The target is a polysaccharide biosynthesis domain-containing protein from Platyhelminthes.

Target sequence: MPPELELCWATKAYQHAEIHFNLLCALPDTRLLKLTSLDDVIYQRFEEIFNGMELKSMDELQLKSESSKATWRDFCNEFKEKVDDFNFATLLRLDASKGYDATNTCIVPRIQFLTIEIARNRRGLNDTRTLQKYNKKIS

Starting minibinder: SRAFMVWLLLKLFEFMEDQVEDMDLDDPEDRRLLRAMLEFLREFLSSPDSRRLLPDEDFEEIEEFVRRYD

Co-folded model of the target and the binder:
């Protein structure tokens, strides 16, 4: 861990992103990757609420729009006591075919990260061969 | 890289500002999140190197946020 990352929240978010990306690169097929014990429930609710949402390449401004924030807030609150630290800061990649870097990363509540990445896994958008081309540290 | 970590710190602060706008302080989970946010920011503000990491304006915004929600 770099010494300049002594701050608790920043350290946790950075380490989580490294771990997540390494898992995506290490598995032969991310469709089977489980992120929580509630993946099935989360994915079912996501499909019911976010009809037609684009997951492969997302726009940070649209994700942060007032209507999007309101819908996500209601969704996240359904999992408030079911997912540990459900609203803590978590790094999310905007384009699923790329890695974590400043141009491809935003910060969202943990449950929002889980929901999007579960859906990306199940829809085959986290393609291991594509992601292995970005085998470099977060920078 | 130093540039990435500065970017991350400012994005984290932006995230905190957004989260606080919607908090219900009677909700234990929101109080837990606010406490975690303030602990992080106080530790950052107390570090000898922190004032050198950010422009004065950004540092002062973080100081004001902590005072407002302390």
């Amino acid at each position: 861990m770099p010494p300049e990352l002594e701050l608790c929240w920043a350290t946790k978010a950075y380490q989580h992103a490294e771990i997540h990306f390494n898992l995506l690169c290490a598995l032969p097929d991310t469709r089977l990757l489980k992120l929580t014990s509630l993946d099935d429930v989360i994915y079912q609710r996501f499909e019911e609420i976010f009809n037609g949402m684009e997951l492969k390449s997302m726009d940070e401004l649209q994700l942060k729009s007032e209507s999007s924030k309101a819908t996500w807030r209601d969704f996240c609150n359904e999992f408030k006591e079911k997912v540990d630290d459900f609203n803590f800061a978590t790094l999310l990649r905007l384009d699923a075919s790329k890695g974590y870097d400043a141009t491809n990363t935003c910060i969202v509540p943990r449950i929002q990260f889980l929901t999007i990445e579960i859906a990306r896994n199940r829809r085959g958008l986290n393609d291991t061969r594509t992601l292995q081309k970005y085998n470099k540290k977060i920078s | 890289s130093r540039a990435f970590m500065v970017w991350l710190l400012l994005k984290l602060f932006e995230f905190m500002e957004d989260q606080v706008e919607d908090m219900d302080l009677d909700d234990p989970e929101d109080r837990r999140l606010l406490r975690a946010m303030l602990e992080f920011l106080r530790e950052f503000l107390s570090s000898p190197d922190s004032r050198r990491l950010l422009p004065d304006e950004d540092f002062e915004e973080i100081e004001e946020f902590v005072r407002r929600y302390d």

All structures and changes in binding described here are computed predictions, not laboratory measurements.

Problem: Is binding predicted to be tighter, looser or the same with the binder substitutions F15M and F40Y?

Solution: Much looser, so the starting binder remains the working design. Its Phe15 nestles among target Trp9, Phe88, Ala89, Ile107, Val108 and Pro109, while its Phe40 meets target Leu7 and Trp9. The mutant cannot be placed reliably. Losing a ring or adding a hydroxyl could each suit these greasy surfaces poorly.

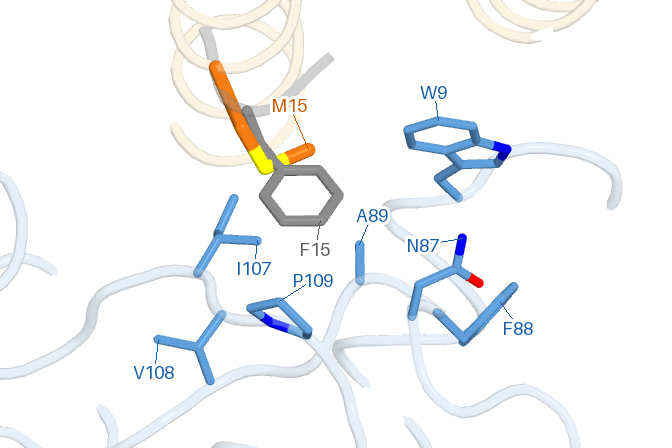
F15M near target Trp9, Phe88 and Ile107, with the old side chain gray, the new one orange and target residues blue. In every panel, a dashed line is a polar contact in that particular model; the discussion ignores those that don't recur across predictions.

Problem: What is the expected effect of R32Q with F40M?

Solution: They are expected to diminish binding and are dropped. Glutamine lacks the charge for binder Arg32's salt bridge to target Asp85, and methionine replaces a ring lying against target Leu7 and Trp9. Either loss may matter, but the mutant's position is uncertain.

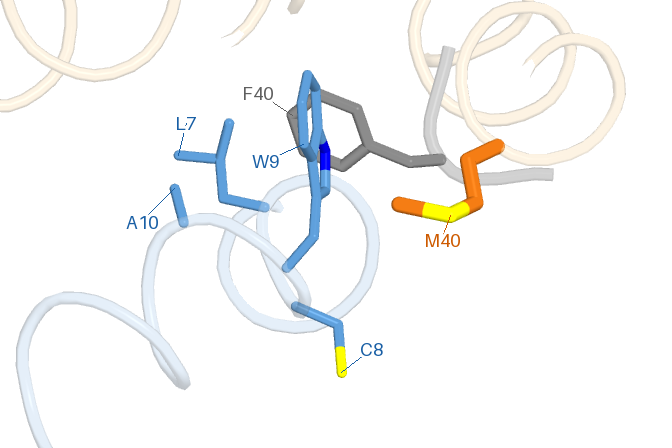
F40M beside target Leu7 and Trp9.

Problem: Does E29D help or hurt predicted binding?

Solution: Neither, and the working design stands. Binder Glu29, in the second helix, rests against target Lys80 and Phe86. The shorter aspartate preserves both the charge and these contacts, although some packing on target Phe88 and Leu7 disappears elsewhere.

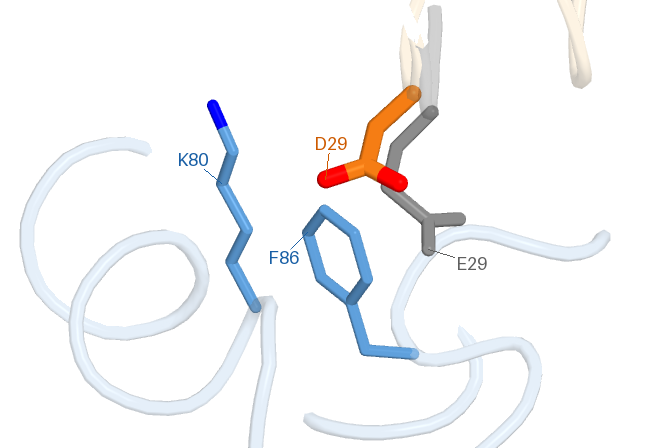
E29D with target Lys80 and Phe86.

Problem: Give a verdict on M16I with Q19H: tighter, looser or the same predicted binding?

Solution: Much looser, and neither is kept. Binder Met16 leans on target Trp9, whereas binder Gln19 only grazes target Asn87 and Pro109. Branched isoleucine may fit the tryptophan less well than flexible methionine, but with paired substitutions and no dependable bound structure, the cause stays open.

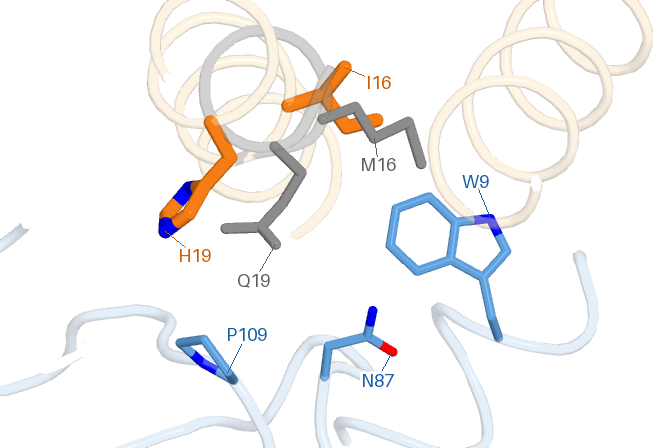
M16I and Q19H near target Trp9, Asn87 and Pro109.

Problem: How are L12I and A36S expected to affect binding?

Solution: They are expected to enhance it, and both enter the working design. Binder Leu12 touches target Ala10 and Ile107; isoleucine keeps Ala10 and exchanges Ile107 for Trp9. Binder Ala36 sits against target Trp9 and Phe88; serine, still small, hydrogen-bonds to Trp9. Engaging this tryptophan may outweigh the packing lost on target Phe88, though neither substitution can be credited alone.

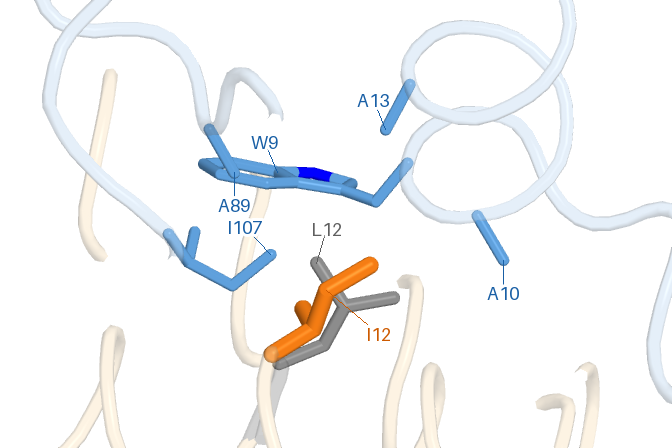
L12I among target Trp9, Ala10 and Ile107.

Problem: Do W7R and E29K help or hurt in the prediction?

Solution: They hurt and are discarded. Binder Trp7 covers target Ala102 and Thr105, while arginine retains only Ala102. Binder Lys29 leaves target Phe86 but gains a hydrogen bond to the Lys80 backbone and a salt bridge to Glu81. Losing the broad aromatic ring may cost more than these polar contacts return.

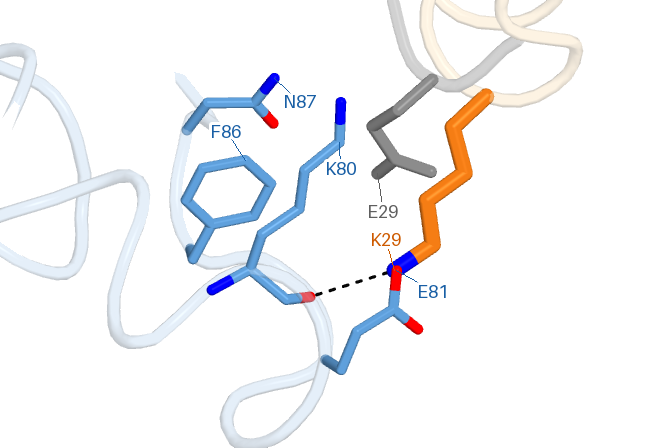
E29K near target Lys80, Glu81 and Phe86.

Problem: With E29N and L53F, is modelled binding tighter, looser or the same?

Solution: About the same, so nothing carries forward. Binder Asn29 gives up packing on target Lys80 and Phe86, merely brushing Lys80 and Glu81. Binder position 53 moves from target Glu4 to Leu5, a more natural partner for a hydrophobic residue. The effects may be small or may cancel.

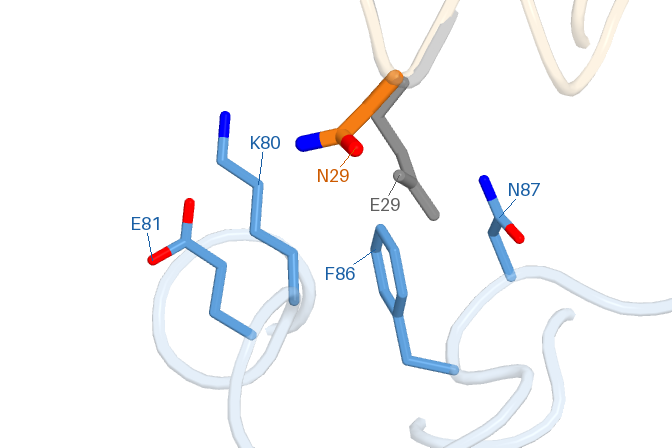
E29N near target Lys80, Glu81 and Phe86.

Problem: What should we expect from F15V with L33V?

Solution: Greatly diminished binding is expected, and the pair is dropped. Valine probably cannot fill binder Phe15's hydrophobic pocket, and it shortens binder Leu33's reach toward target Trp9 and Asn87. It also favors helices less. No reliable complex emerges to separate these explanations.

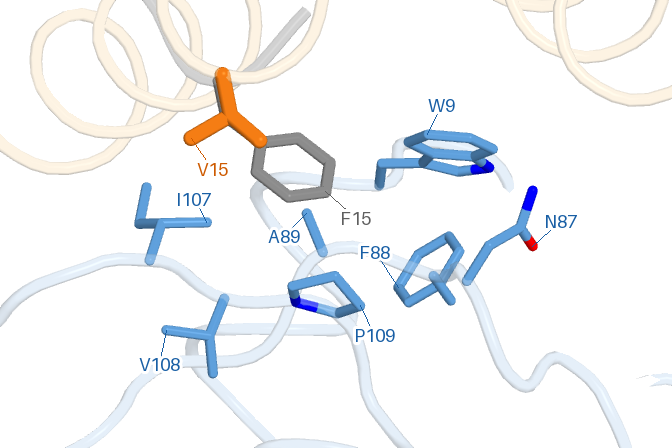
F15V among target Trp9, Ala89, Ile107 and Pro109.

Problem: Now that the binder carries Ile12 and Ser36, does E29D help or hurt predicted binding?

Solution: Neither, so binder Glu29 stays. Aspartate loses contact with target Phe86 but forms a salt bridge with Lys80. A new charge pair need not bring a net gain, perhaps because water already satisfies both charges well.

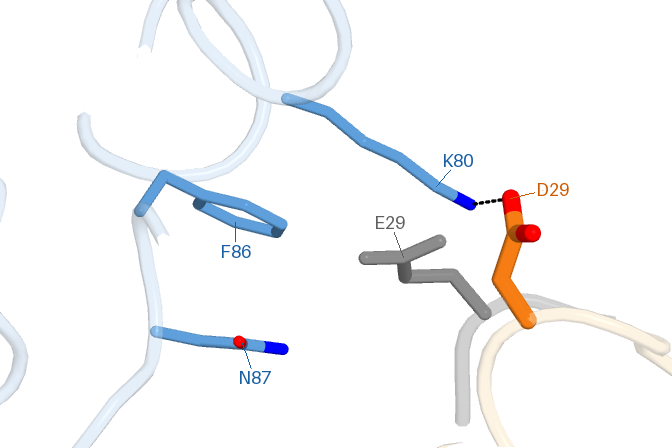
E29D beside target Lys80, Phe86 and Asn87.

Problem: Give a verdict on K11R with L33Y: tighter, looser or the same computed binding?

Solution: Much tighter, and both join the working design. Binder Tyr33 keeps leucine's contacts with target Trp9 and Asn87 and adds a hydrogen bond to the Asn87 backbone. Binder Arg11 still lies against target Ile107, shedding lysine's salt bridge to Glu60 but also its closeness to the target's positive Lys64. Elsewhere, binder Asp18 pairs with target Lys69. Added bonding and reduced repulsion may both contribute.

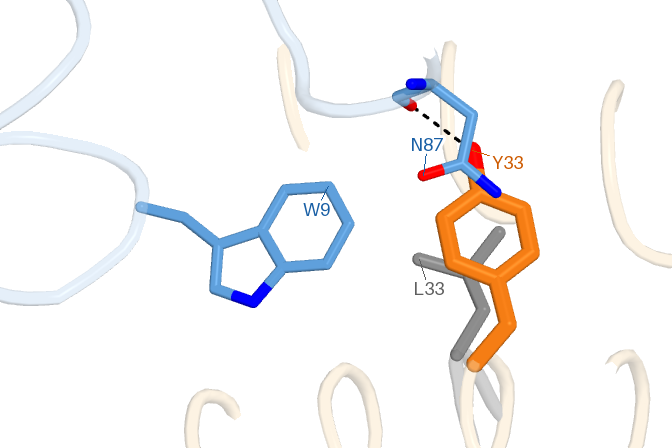
L33Y with target Trp9 and Asn87.

Problem: What is the expected effect of R11V with F15V?

Solution: They are expected to diminish binding sharply, leaving the working design unchanged. Binder Arg11 and Phe15 both cover target Ile107, and shrinking them plausibly leaves that hydrophobic patch underfilled. The mutant finds no convincing placement, so its contacts are unknown.

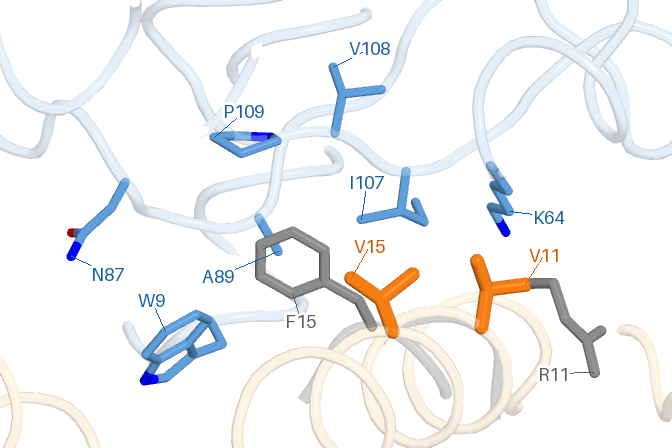
R11V and F15V laid onto the earlier design's pose, near target Trp9, Lys64 and Ile107.

Problem: Is F4Y predicted to help or hurt?

Solution: It hurts greatly and is not kept. Binder Phe4 contacts target Tyr14, Ile138 and Ser139. Tyrosine retains them all, reaches target Ala102 and hydrogen-bonds to the target's Tyr100 backbone. These contacts do not explain the result, though stripping water from the hydroxyl is one possible cost.

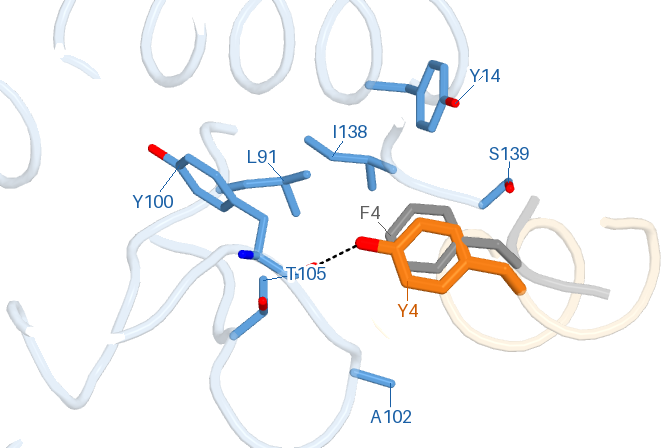
F4Y among target Tyr14, Tyr100, Ala102 and Ile138.

Problem: Does D22H make predicted binding tighter, looser or the same?

Solution: Tighter, and the working design adopts it. Binder Asp22 touches target Arg73 and makes a backbone hydrogen bond to it. Histidine also touches and hydrogen-bonds to that arginine. Its ring may offer a better surface for the flat guanidinium group, and a negative charge seems unnecessary here.

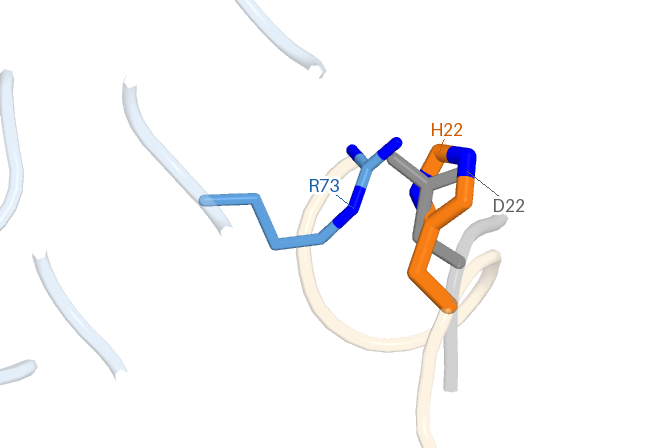
D22H beside target Arg73.

Problem: How are E43S and D56P expected to change binding?

Solution: Essentially no effect is expected, and neither is retained. Binder Glu43 touches target Leu7, whereas the smaller serine meets target Glu6, possibly an even trade. Binder position 56 has no consistent partner on the target before or after.

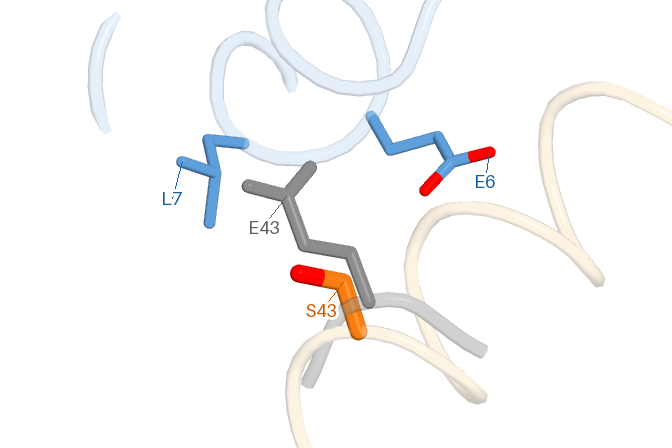
E43S with target Glu6 and Leu7.

Problem: Do F4M and F15W help or hurt modelled binding?

Solution: They hurt badly and are set aside. Methionine removes the ring facing target Tyr14, while tryptophan may overfill the pocket bounded by target Trp9, Phe88 and Ile107. The modelled arrangement is too doubtful to show which matters more.

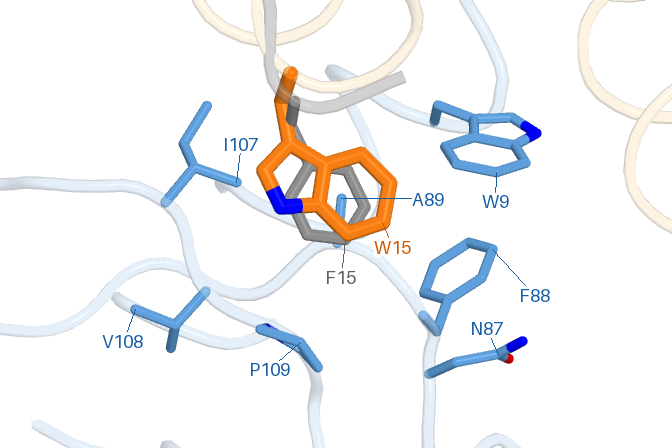
F15W among target Trp9, Phe88 and Ile107.

Problem: With D56P alone, is predicted binding tighter, looser or the same?

Solution: About the same, so binder Asp56 stays. Neither side chain steadily reaches the target from the fourth helix. Proline often disrupts helices, but it appears tolerated at this spot.

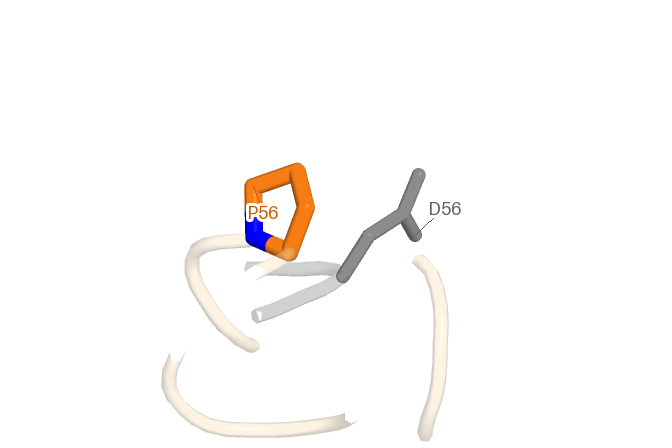
D56P, with no target residue close enough to draw.

Problem: What effect should F40W with E43L have?

Solution: They are expected to diminish binding and are dropped. Binder Phe40 lies against target Trp9 and Ala10; tryptophan spreads over target Glu6, Leu7 and Trp9 and hydrogen-bonds to the Glu6 backbone. Binder position 43 shifts from target Leu7 to Pro3 and Glu6. Meanwhile, target Trp9 loses its packing with binder Phe15 and its hydrogen bond with binder Ser36, suggesting that the new contacts displace more valuable ones.

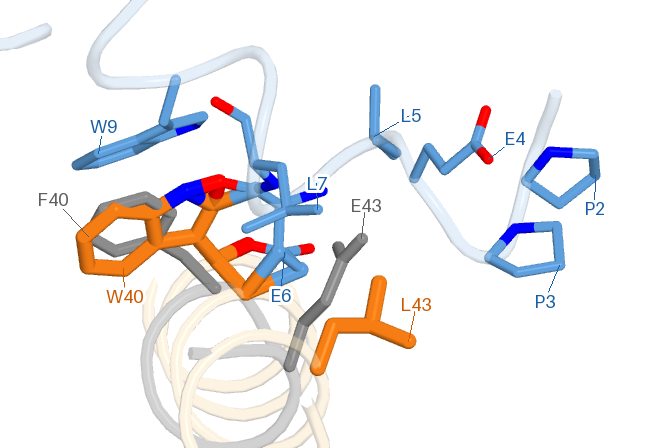
F40W and E43L near target Pro3, Glu6, Leu7 and Trp9.

Problem: Does F15L help or hurt predicted binding?

Solution: It hurts greatly, so binder Phe15 stays. Leucine keeps target Ala89, Ile107 and Pro109 but misses Trp9, Phe88 and Val108, and binder Ser36 loses its hydrogen bond to target Trp9. This lone substitution suggests that the pocket needs the size and flat shape of a phenyl ring as well as hydrophobicity.

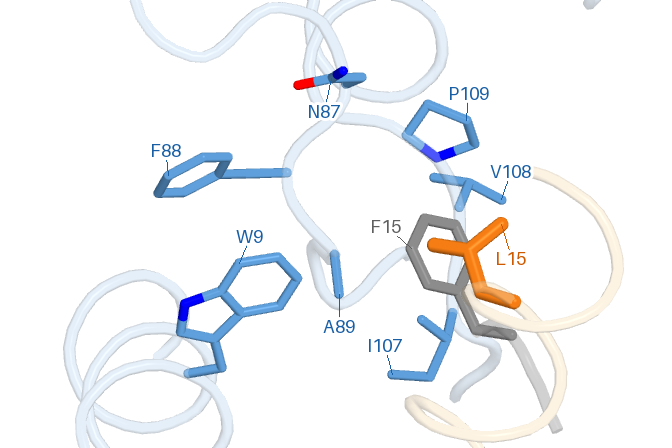
F15L among target Trp9, Phe88, Ala89 and Ile107.

The best design carries K11R, L12I, D22H, L33Y and A36S, and is predicted to bind far better than the start.

Final sequence: SRAFMVWLLLRIFEFMEDQVEHMDLDDPEDRRYLRSMLEFLREFLSSPDSRRLLPDEDFEEIEEFVRRYD

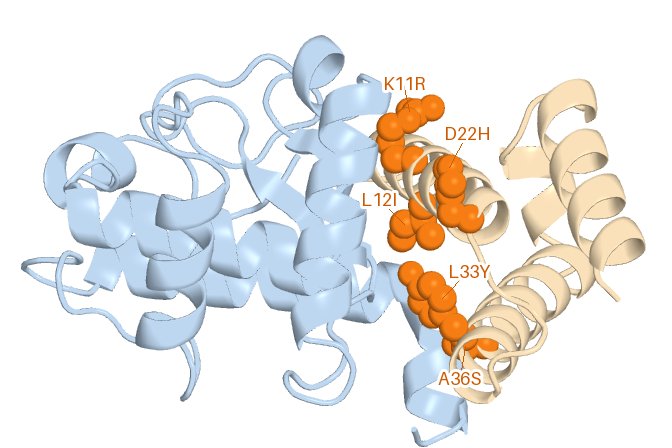
The final complex, with the target pale blue, the binder pale orange and the substituted side chains as orange spheres.

The predictions favor a binder whose first two helices surround target Trp9. Binder Phe15 fills the adjoining pocket, and binder Ile12, Met16, Met37 and Phe40 supply hydrophobic packing. A small hydrogen-bonding residue at binder position 36 and tyrosine at 33 also suit this region, though each arrives with a second substitution. Farther out, the favored binder has Phe4 against target Tyr14, Trp7 over target Ala102 and Thr105, Arg11 along target Ile107 and His22 beside target Arg73.

Binder positions 29 and 56 tolerate some change with little predicted reward. The predictions argue most directly against shrinking binder Phe15 or adding a hydroxyl to binder Phe4. Paired substitutions also caution against enlarging binder Phe15, replacing its Trp7, Met16 or Phe40, and gaining peripheral contacts at the expense of those around target Trp9.